Designing a nanobody against the glutamine amidotransferase domain of GMP synthase

A surface of strands and loops poses a mixed chemical problem: a binder has to cover aliphatic, aromatic and proline side chains while finding partners for the polar groups it takes away from water. The site considered here lies on the type-1 glutamine amidotransferase domain of GMP synthase from Chlamydia caviae, and the binder is a nanobody (VHH) of 117 residues. All structures and outcomes below are computational predictions, untested by experiment.

Target sequence: NILILDFGSQYTNVLAKKIRLLSVFCEVLTWNTPLEKILQISPSGLIFSGGPHSVYQENSPKVDKEIYNSNIPILGVCYGMQLIARDFGSEVQGGKSEFGYTPIVFYPSELFKGLVDQDAFHTEIRMSHCDSVVIPPKDFFVIASSQHCPIAAIECPEKKLFGLQFHPEVSDSQAVGDKILSNFVKHICQASET

Starting nanobody: EVQLVESGGGLVQTGGSLRLSCTASGSLLIFIVVGWYRQVPGTQYELVAGIIHRRILVYEDSVKGRFTISRDNAKNTLYLQMNSLKPEDTGMYYCAGIGRLAGSNSWGQGTQVTVSS

Numbering runs sequentially along each chain and follows no antibody scheme. In the starting model, all three binding loops (CDR1, CDR2 and CDR3) meet the target, as does part of the framework. Each round alters the best design so far and is compared with it.

1. Histidine in place of Leu101, in CDR3, is predicted to be neutral. Leucine rests against the target's Phe141, and the histidine ring does the same, although framework Trp107 loses its contact with the target's Val134. The position appears to accept a more polar side chain without profiting from it, and leucine stays.

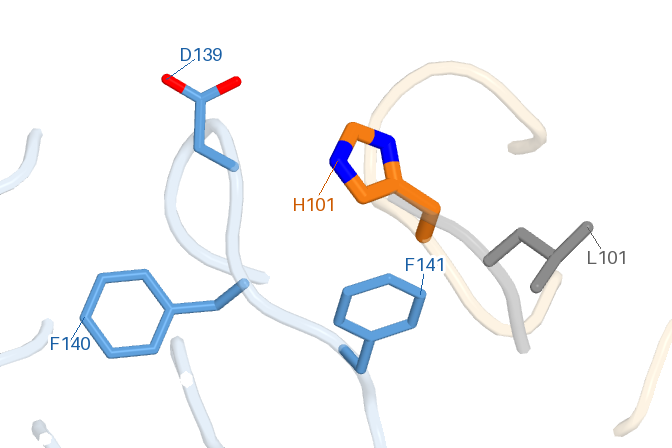
Histidine (orange) in place of Leu101 (gray), with the target's Asp139, Phe140 and Phe141 in blue. Here and below, any dashes link polar atoms that lie close in one sampled model; a bond that most other predictions lack is treated as absent in the text.

2. Tyrosine in place of Ile32, in CDR1, ranks far worse. Isoleucine lies against the target's Tyr107 and Val142, whereas the tyrosine variant cannot be placed reliably on the target. The large ring may not fit here, but there are no trustworthy new contacts to confirm this.

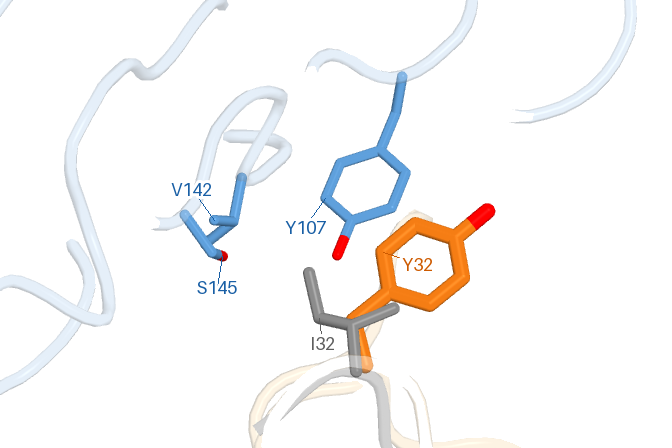
Tyrosine in place of Ile32, with the target's Tyr107, Val142 and Ser145.

3. With isoleucine in place of Leu101, predicted binding is essentially unchanged. Where leucine packs against the target's Phe141, its isomer only grazes that ring and Phe140. Close packing at this position therefore seems to contribute little in this design. The swap is not kept.

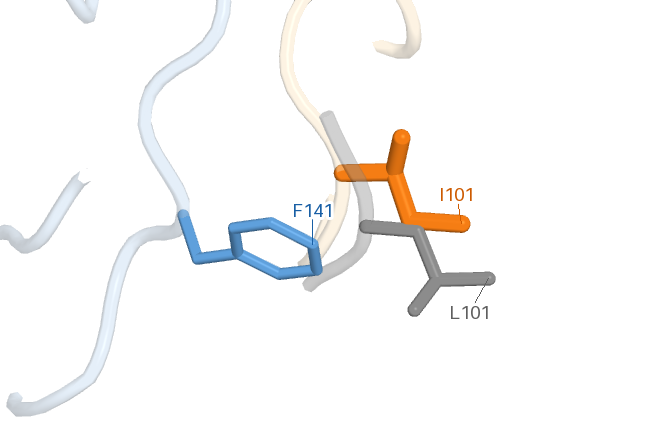
Isoleucine in place of Leu101, beside the target's Phe141.

4. Methionine in place of Arg100, in CDR3, is strongly disfavored by the calculation. Arginine lies against the target's Tyr107 and hydrogen bonds to the backbone of Pro108; with methionine, no dependable complex emerges. Methionine is also long and flexible, but its side chain cannot donate a hydrogen bond, which suggests that arginine's polar tip matters.

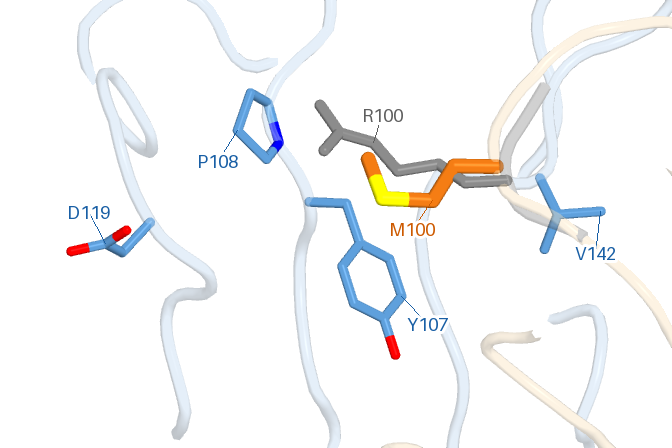
Methionine in place of Arg100, with the target's Tyr107, Pro108, Asp119 and Val142.

5. Glutamate in place of Arg100 gives a much lower predicted affinity. Again the binder's position becomes uncertain. Glutamate is shorter, carries the opposite charge and cannot donate to a backbone carbonyl, so polarity alone is apparently no substitute for what arginine does at the target's Tyr107 and Pro108.

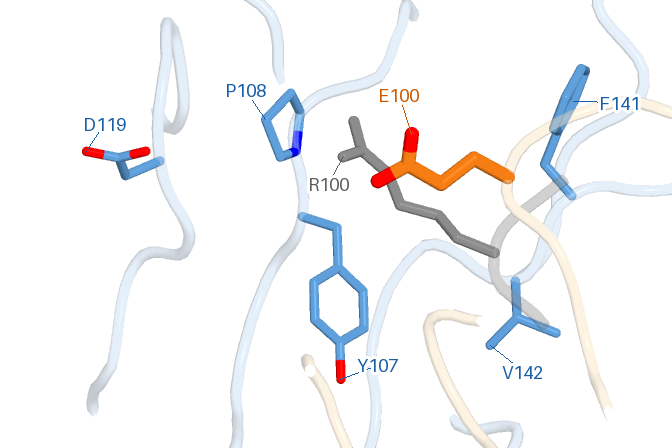
Glutamate in place of Arg100, near the target's Tyr107, Pro108, Asp119 and Phe141.

6. Tyrosine in place of Ile98, in CDR3, ranks about the same. The side chain trades contact with the target's Ile151 for Pro136 and Val142. Elsewhere, binder Tyr37 gains a hydrogen bond to the backbone of target Val134, and binder Tyr45 and Ile52 reach target Ile135 and Pro150, respectively. In exchange, binder Arg100 loses its bond to target Pro108, while binder His53 and Leu101 stop packing against target His122 and Phe141. Gains and losses seem to cancel, and isoleucine remains.

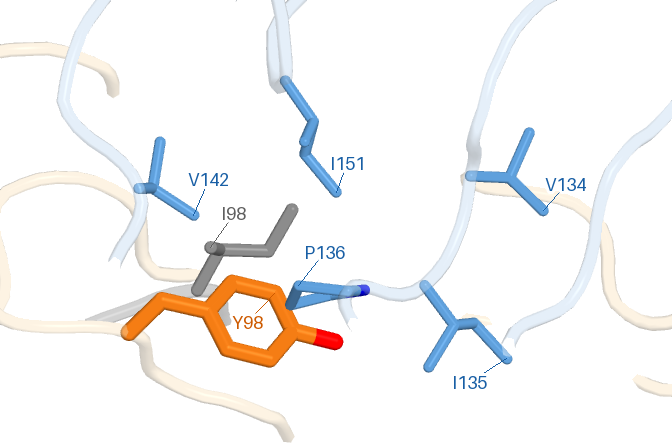
Tyrosine in place of Ile98, with the target's Val134, Pro136, Val142 and Ile151.

7. Valine in place of Ala102, in CDR3, is predicted to be deleterious. Alanine touches the target's Asp139, but the valine variant has no reliable arrangement to inspect. Valine branches right next to the backbone, which might crowd the target loop or constrain CDR3. The starting nanobody is still the best design so far.

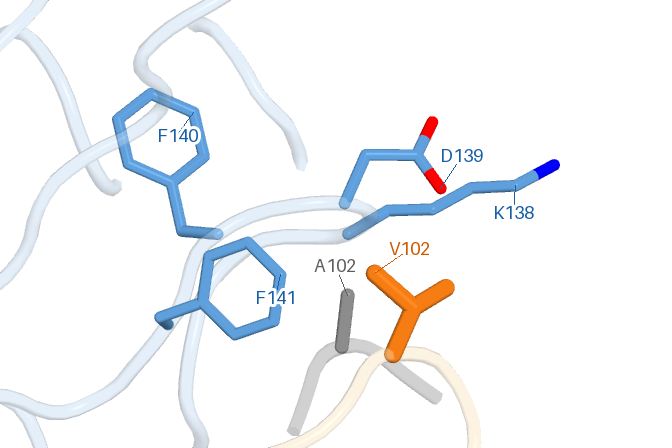
Valine in place of Ala102, with the target's Lys138, Asp139, Phe140 and Phe141.

8. Aspartate in place of His53, in CDR2, improves predicted binding. Histidine contacts the target's Val105, Tyr107, Ala120 and His122. The smaller aspartate keeps only Val105 and His122, but adds a hydrogen bond to the latter. A carboxylate is a good partner for a histidine NH, and this pairing plausibly outweighs the lost packing. Asp53 is carried forward.

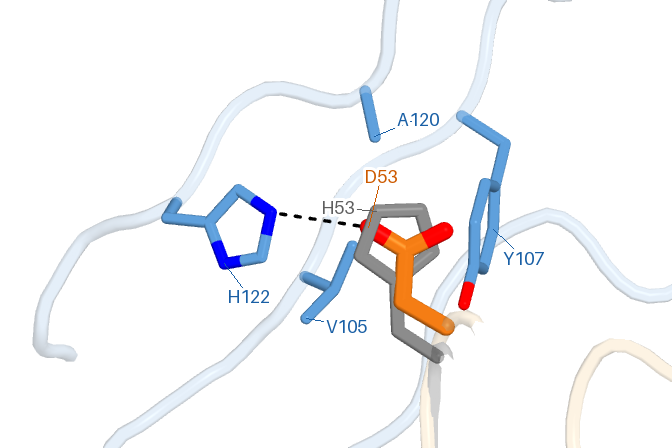
Aspartate in place of His53, with the target's Val105, Tyr107, Ala120 and His122.

9. Alanine in place of Gly99, in CDR3, ranks better. Both residues merely brush the target's Val142, and binder Asn105 loses contact with target Pro136, so the contacts do not explain the gain. One possibility is that alanine, which allows fewer backbone conformations than glycine, steadies the loop while adding little bulk. Ala99 joins the best design so far.

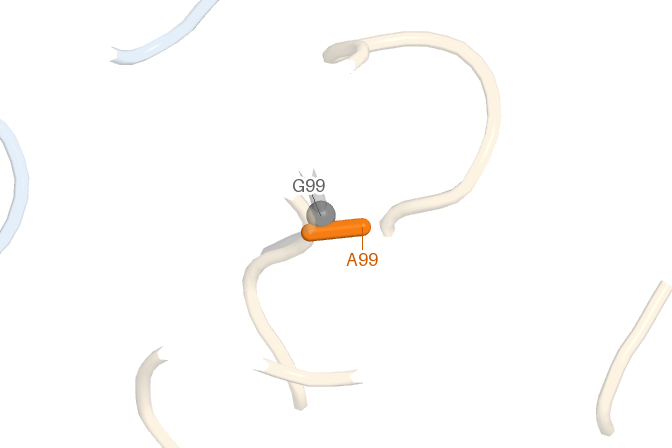
Alanine in place of Gly99, with no target residue near enough to be drawn.

10. Valine in place of Ile32, together with leucine in place of Ala102, raises predicted affinity. Val32 keeps the target's Tyr107 but gives up Val142. Going into this round, Ala102 touches the target's Pro136 and Lys138 and makes a backbone-to-backbone hydrogen bond with Phe140. Leucine preserves that bond and spreads across a hydrophobic patch formed by the target's Pro136, Pro137, Phe140, Phe141, Val142 and Ile151. Framework Tyr45 also gains packing against target Gln93 and Val134. Leucine branches farther from the backbone than the valine of round 7 and may fit this patch better, but the round cannot assign the gain to either swap. Both are kept.

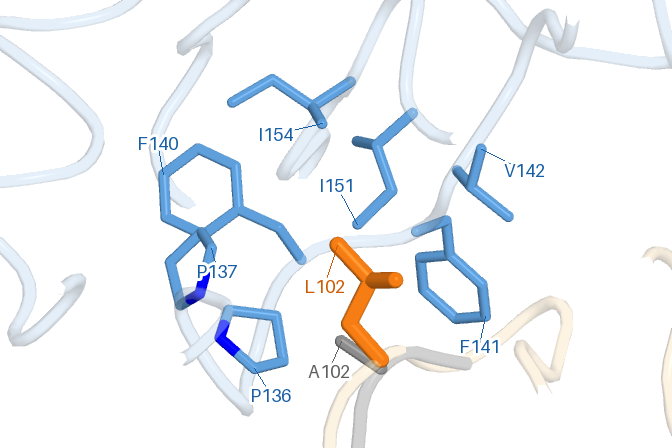
Leucine in place of Ala102, with the target's Pro136, Pro137, Phe140, Phe141, Val142 and Ile151.

11. With tyrosine in place of both Ile52, in CDR2, and Ala99, predicted binding is sharply reduced. Tyr52 retains isoleucine's contacts with the target's Val105 and Ser146, adds Ser145, and hydrogen bonds to the backbone of Ser146 and Gln147. Tyr99, like alanine, hardly reaches target Val142. Among other shifts, binder Tyr45 loses its packing against target Gln93 and Val134, and binder Asp53 exchanges target Val105 for Ala120. The added bulk may disturb how the nanobody sits, despite the new hydrogen bonds. Either swap could be responsible, and neither is kept.

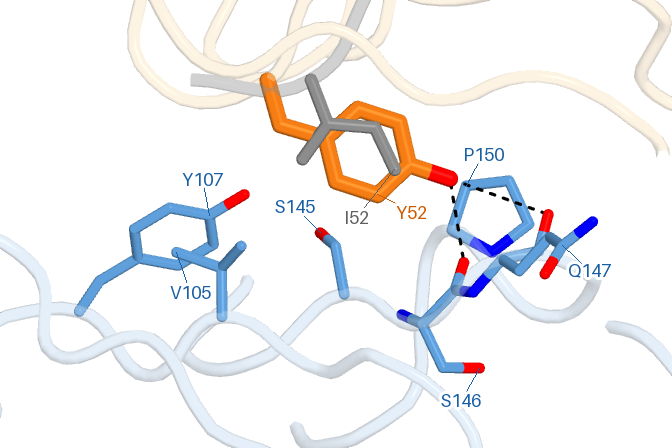
Tyrosine in place of Ile52, with the target's Val105, Ser145, Ser146 and Gln147.

12. Tyrosine in place of Arg100 is predicted to be strongly deleterious. In the best design so far, arginine lies against the target's Tyr107, and its side chain bonds to the backbone of both Pro108 and Val142. Tyrosine keeps the Pro108 bond and a separate backbone-to-backbone bond with Val142, but loses the side-chain bond to Val142 and leaves Tyr107 for Phe141. Binder Gly103 also loses its backbone bond with target Lys138. A hydroxyl apparently cannot reproduce the network that arginine's guanidinium group supports.

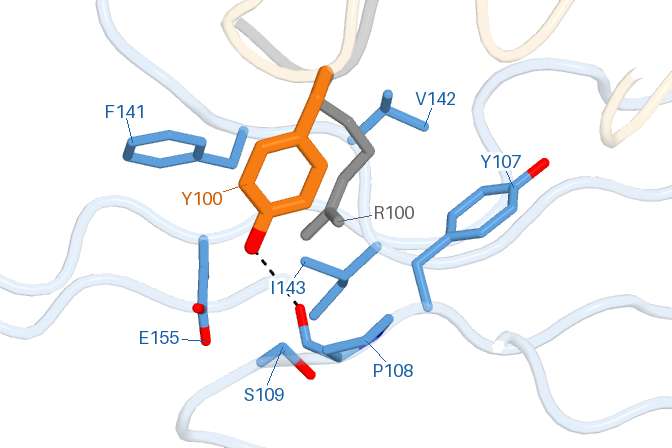
Tyrosine in place of Arg100, with the target's Tyr107, Pro108, Phe141 and Val142.

13. Methionine in place of Leu102 ranks far worse. It holds the backbone bond with the target's Phe140 and much of the hydrophobic patch, but misses Phe141 and Ile151. Nearby, binder Ile98 loses target Val142 and Pro150, and the bond from binder Gly103 to target Lys138 disappears. Since valine also fares poorly here, shape seems to count as well as hydrophobicity. Leucine stays.

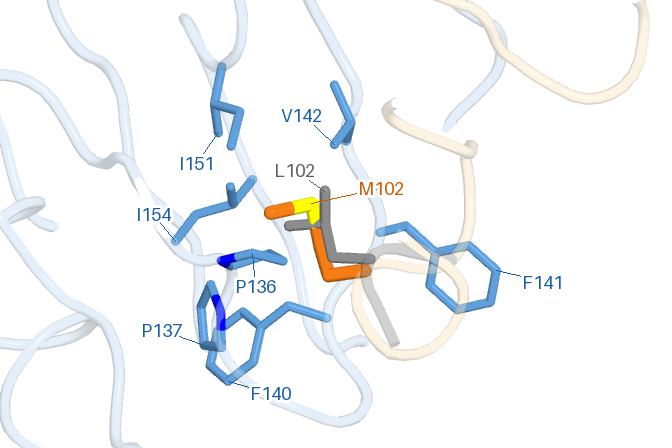
Methionine in place of Leu102, with the target's Pro136, Phe140, Phe141, Val142 and Ile151.

14. Arginine in place of Leu101 is disfavored by the calculation. Leucine now touches the target's Asp139 as well as Phe141. Arginine keeps only Phe141 and forms no salt bridge with the aspartate, while binder Tyr45 loses packing against target Gln93. Histidine and isoleucine are tolerated here in the starting design, so the cost may come from arginine's length or its unpaired charge.

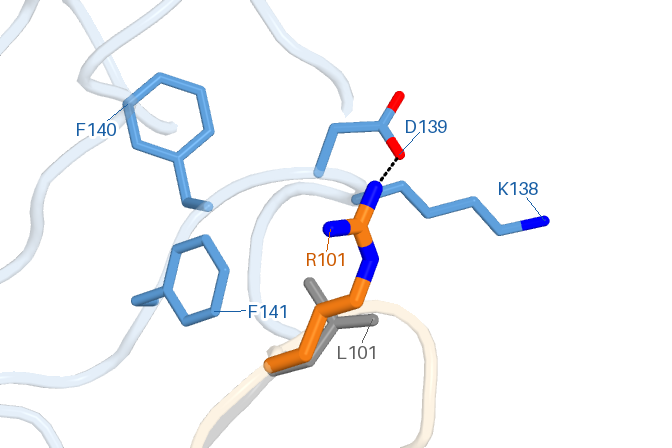
Arginine in place of Leu101, with the target's Lys138, Asp139, Phe140 and Phe141.

15. Tyrosine in place of Arg100, combined with isoleucine in place of Leu101, leaves predicted affinity far lower. The original pair engages the target's Tyr107, Pro108, Asp139, Phe141 and Val142, whereas the variant yields no credible binding geometry. Round 12 shows that the tyrosine alone is enough for a large drop, and the isoleucine does not rescue it. Neither swap is kept.

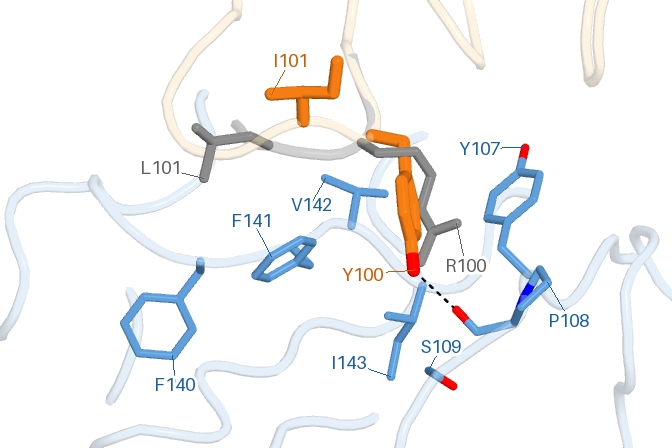
Tyrosine in place of Arg100 and isoleucine in place of Leu101, with the target's Tyr107, Pro108, Phe141 and Val142.

The best design overall comes from round 10. It carries Val32, Asp53, Ala99 and Leu102, ranks far better than the starting nanobody, and has a confidently predicted interface.

Final nanobody: EVQLVESGGGLVQTGGSLRLSCTASGSLLIFVVVGWYRQVPGTQYELVAGIIDRRILVYEDSVKGRFTISRDNAKNTLYLQMNSLKPEDTGMYYCAGIARLLGSNSWGQGTQVTVSS

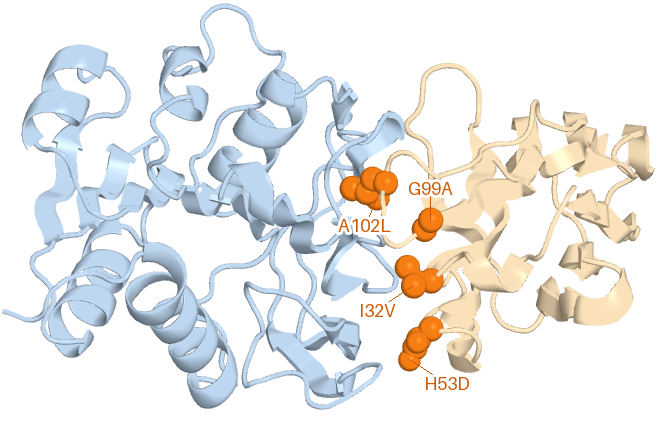
The whole final complex, with the target in pale blue, the binder in pale orange and the side chains that differ from the start as orange spheres.

Against this target, the predictions favor a CDR3 whose backbone hydrogen bonds to the target's backbone at Lys138, Phe140 and Val142, with side chains anchored on the neighboring surface. At binder position 100 they favor arginine, which combines packing against target Tyr107 with bonds to the target backbone. At 102 they favor leucine, whose branched end covers the hydrophobic patch around target Phe141 and Ile151. Binder positions 98 and 101 are more forgiving, at least in the starting design.

Around this core, the calculation prefers aspartate at binder position 53 to pair with target His122, alanine at 99, and a modest aliphatic side chain at 32 against target Tyr107. It disfavors methionine, glutamate or tyrosine at 100, valine or methionine at 102, arginine at 101, tyrosine at 32, and tyrosines at 52 and 99 together.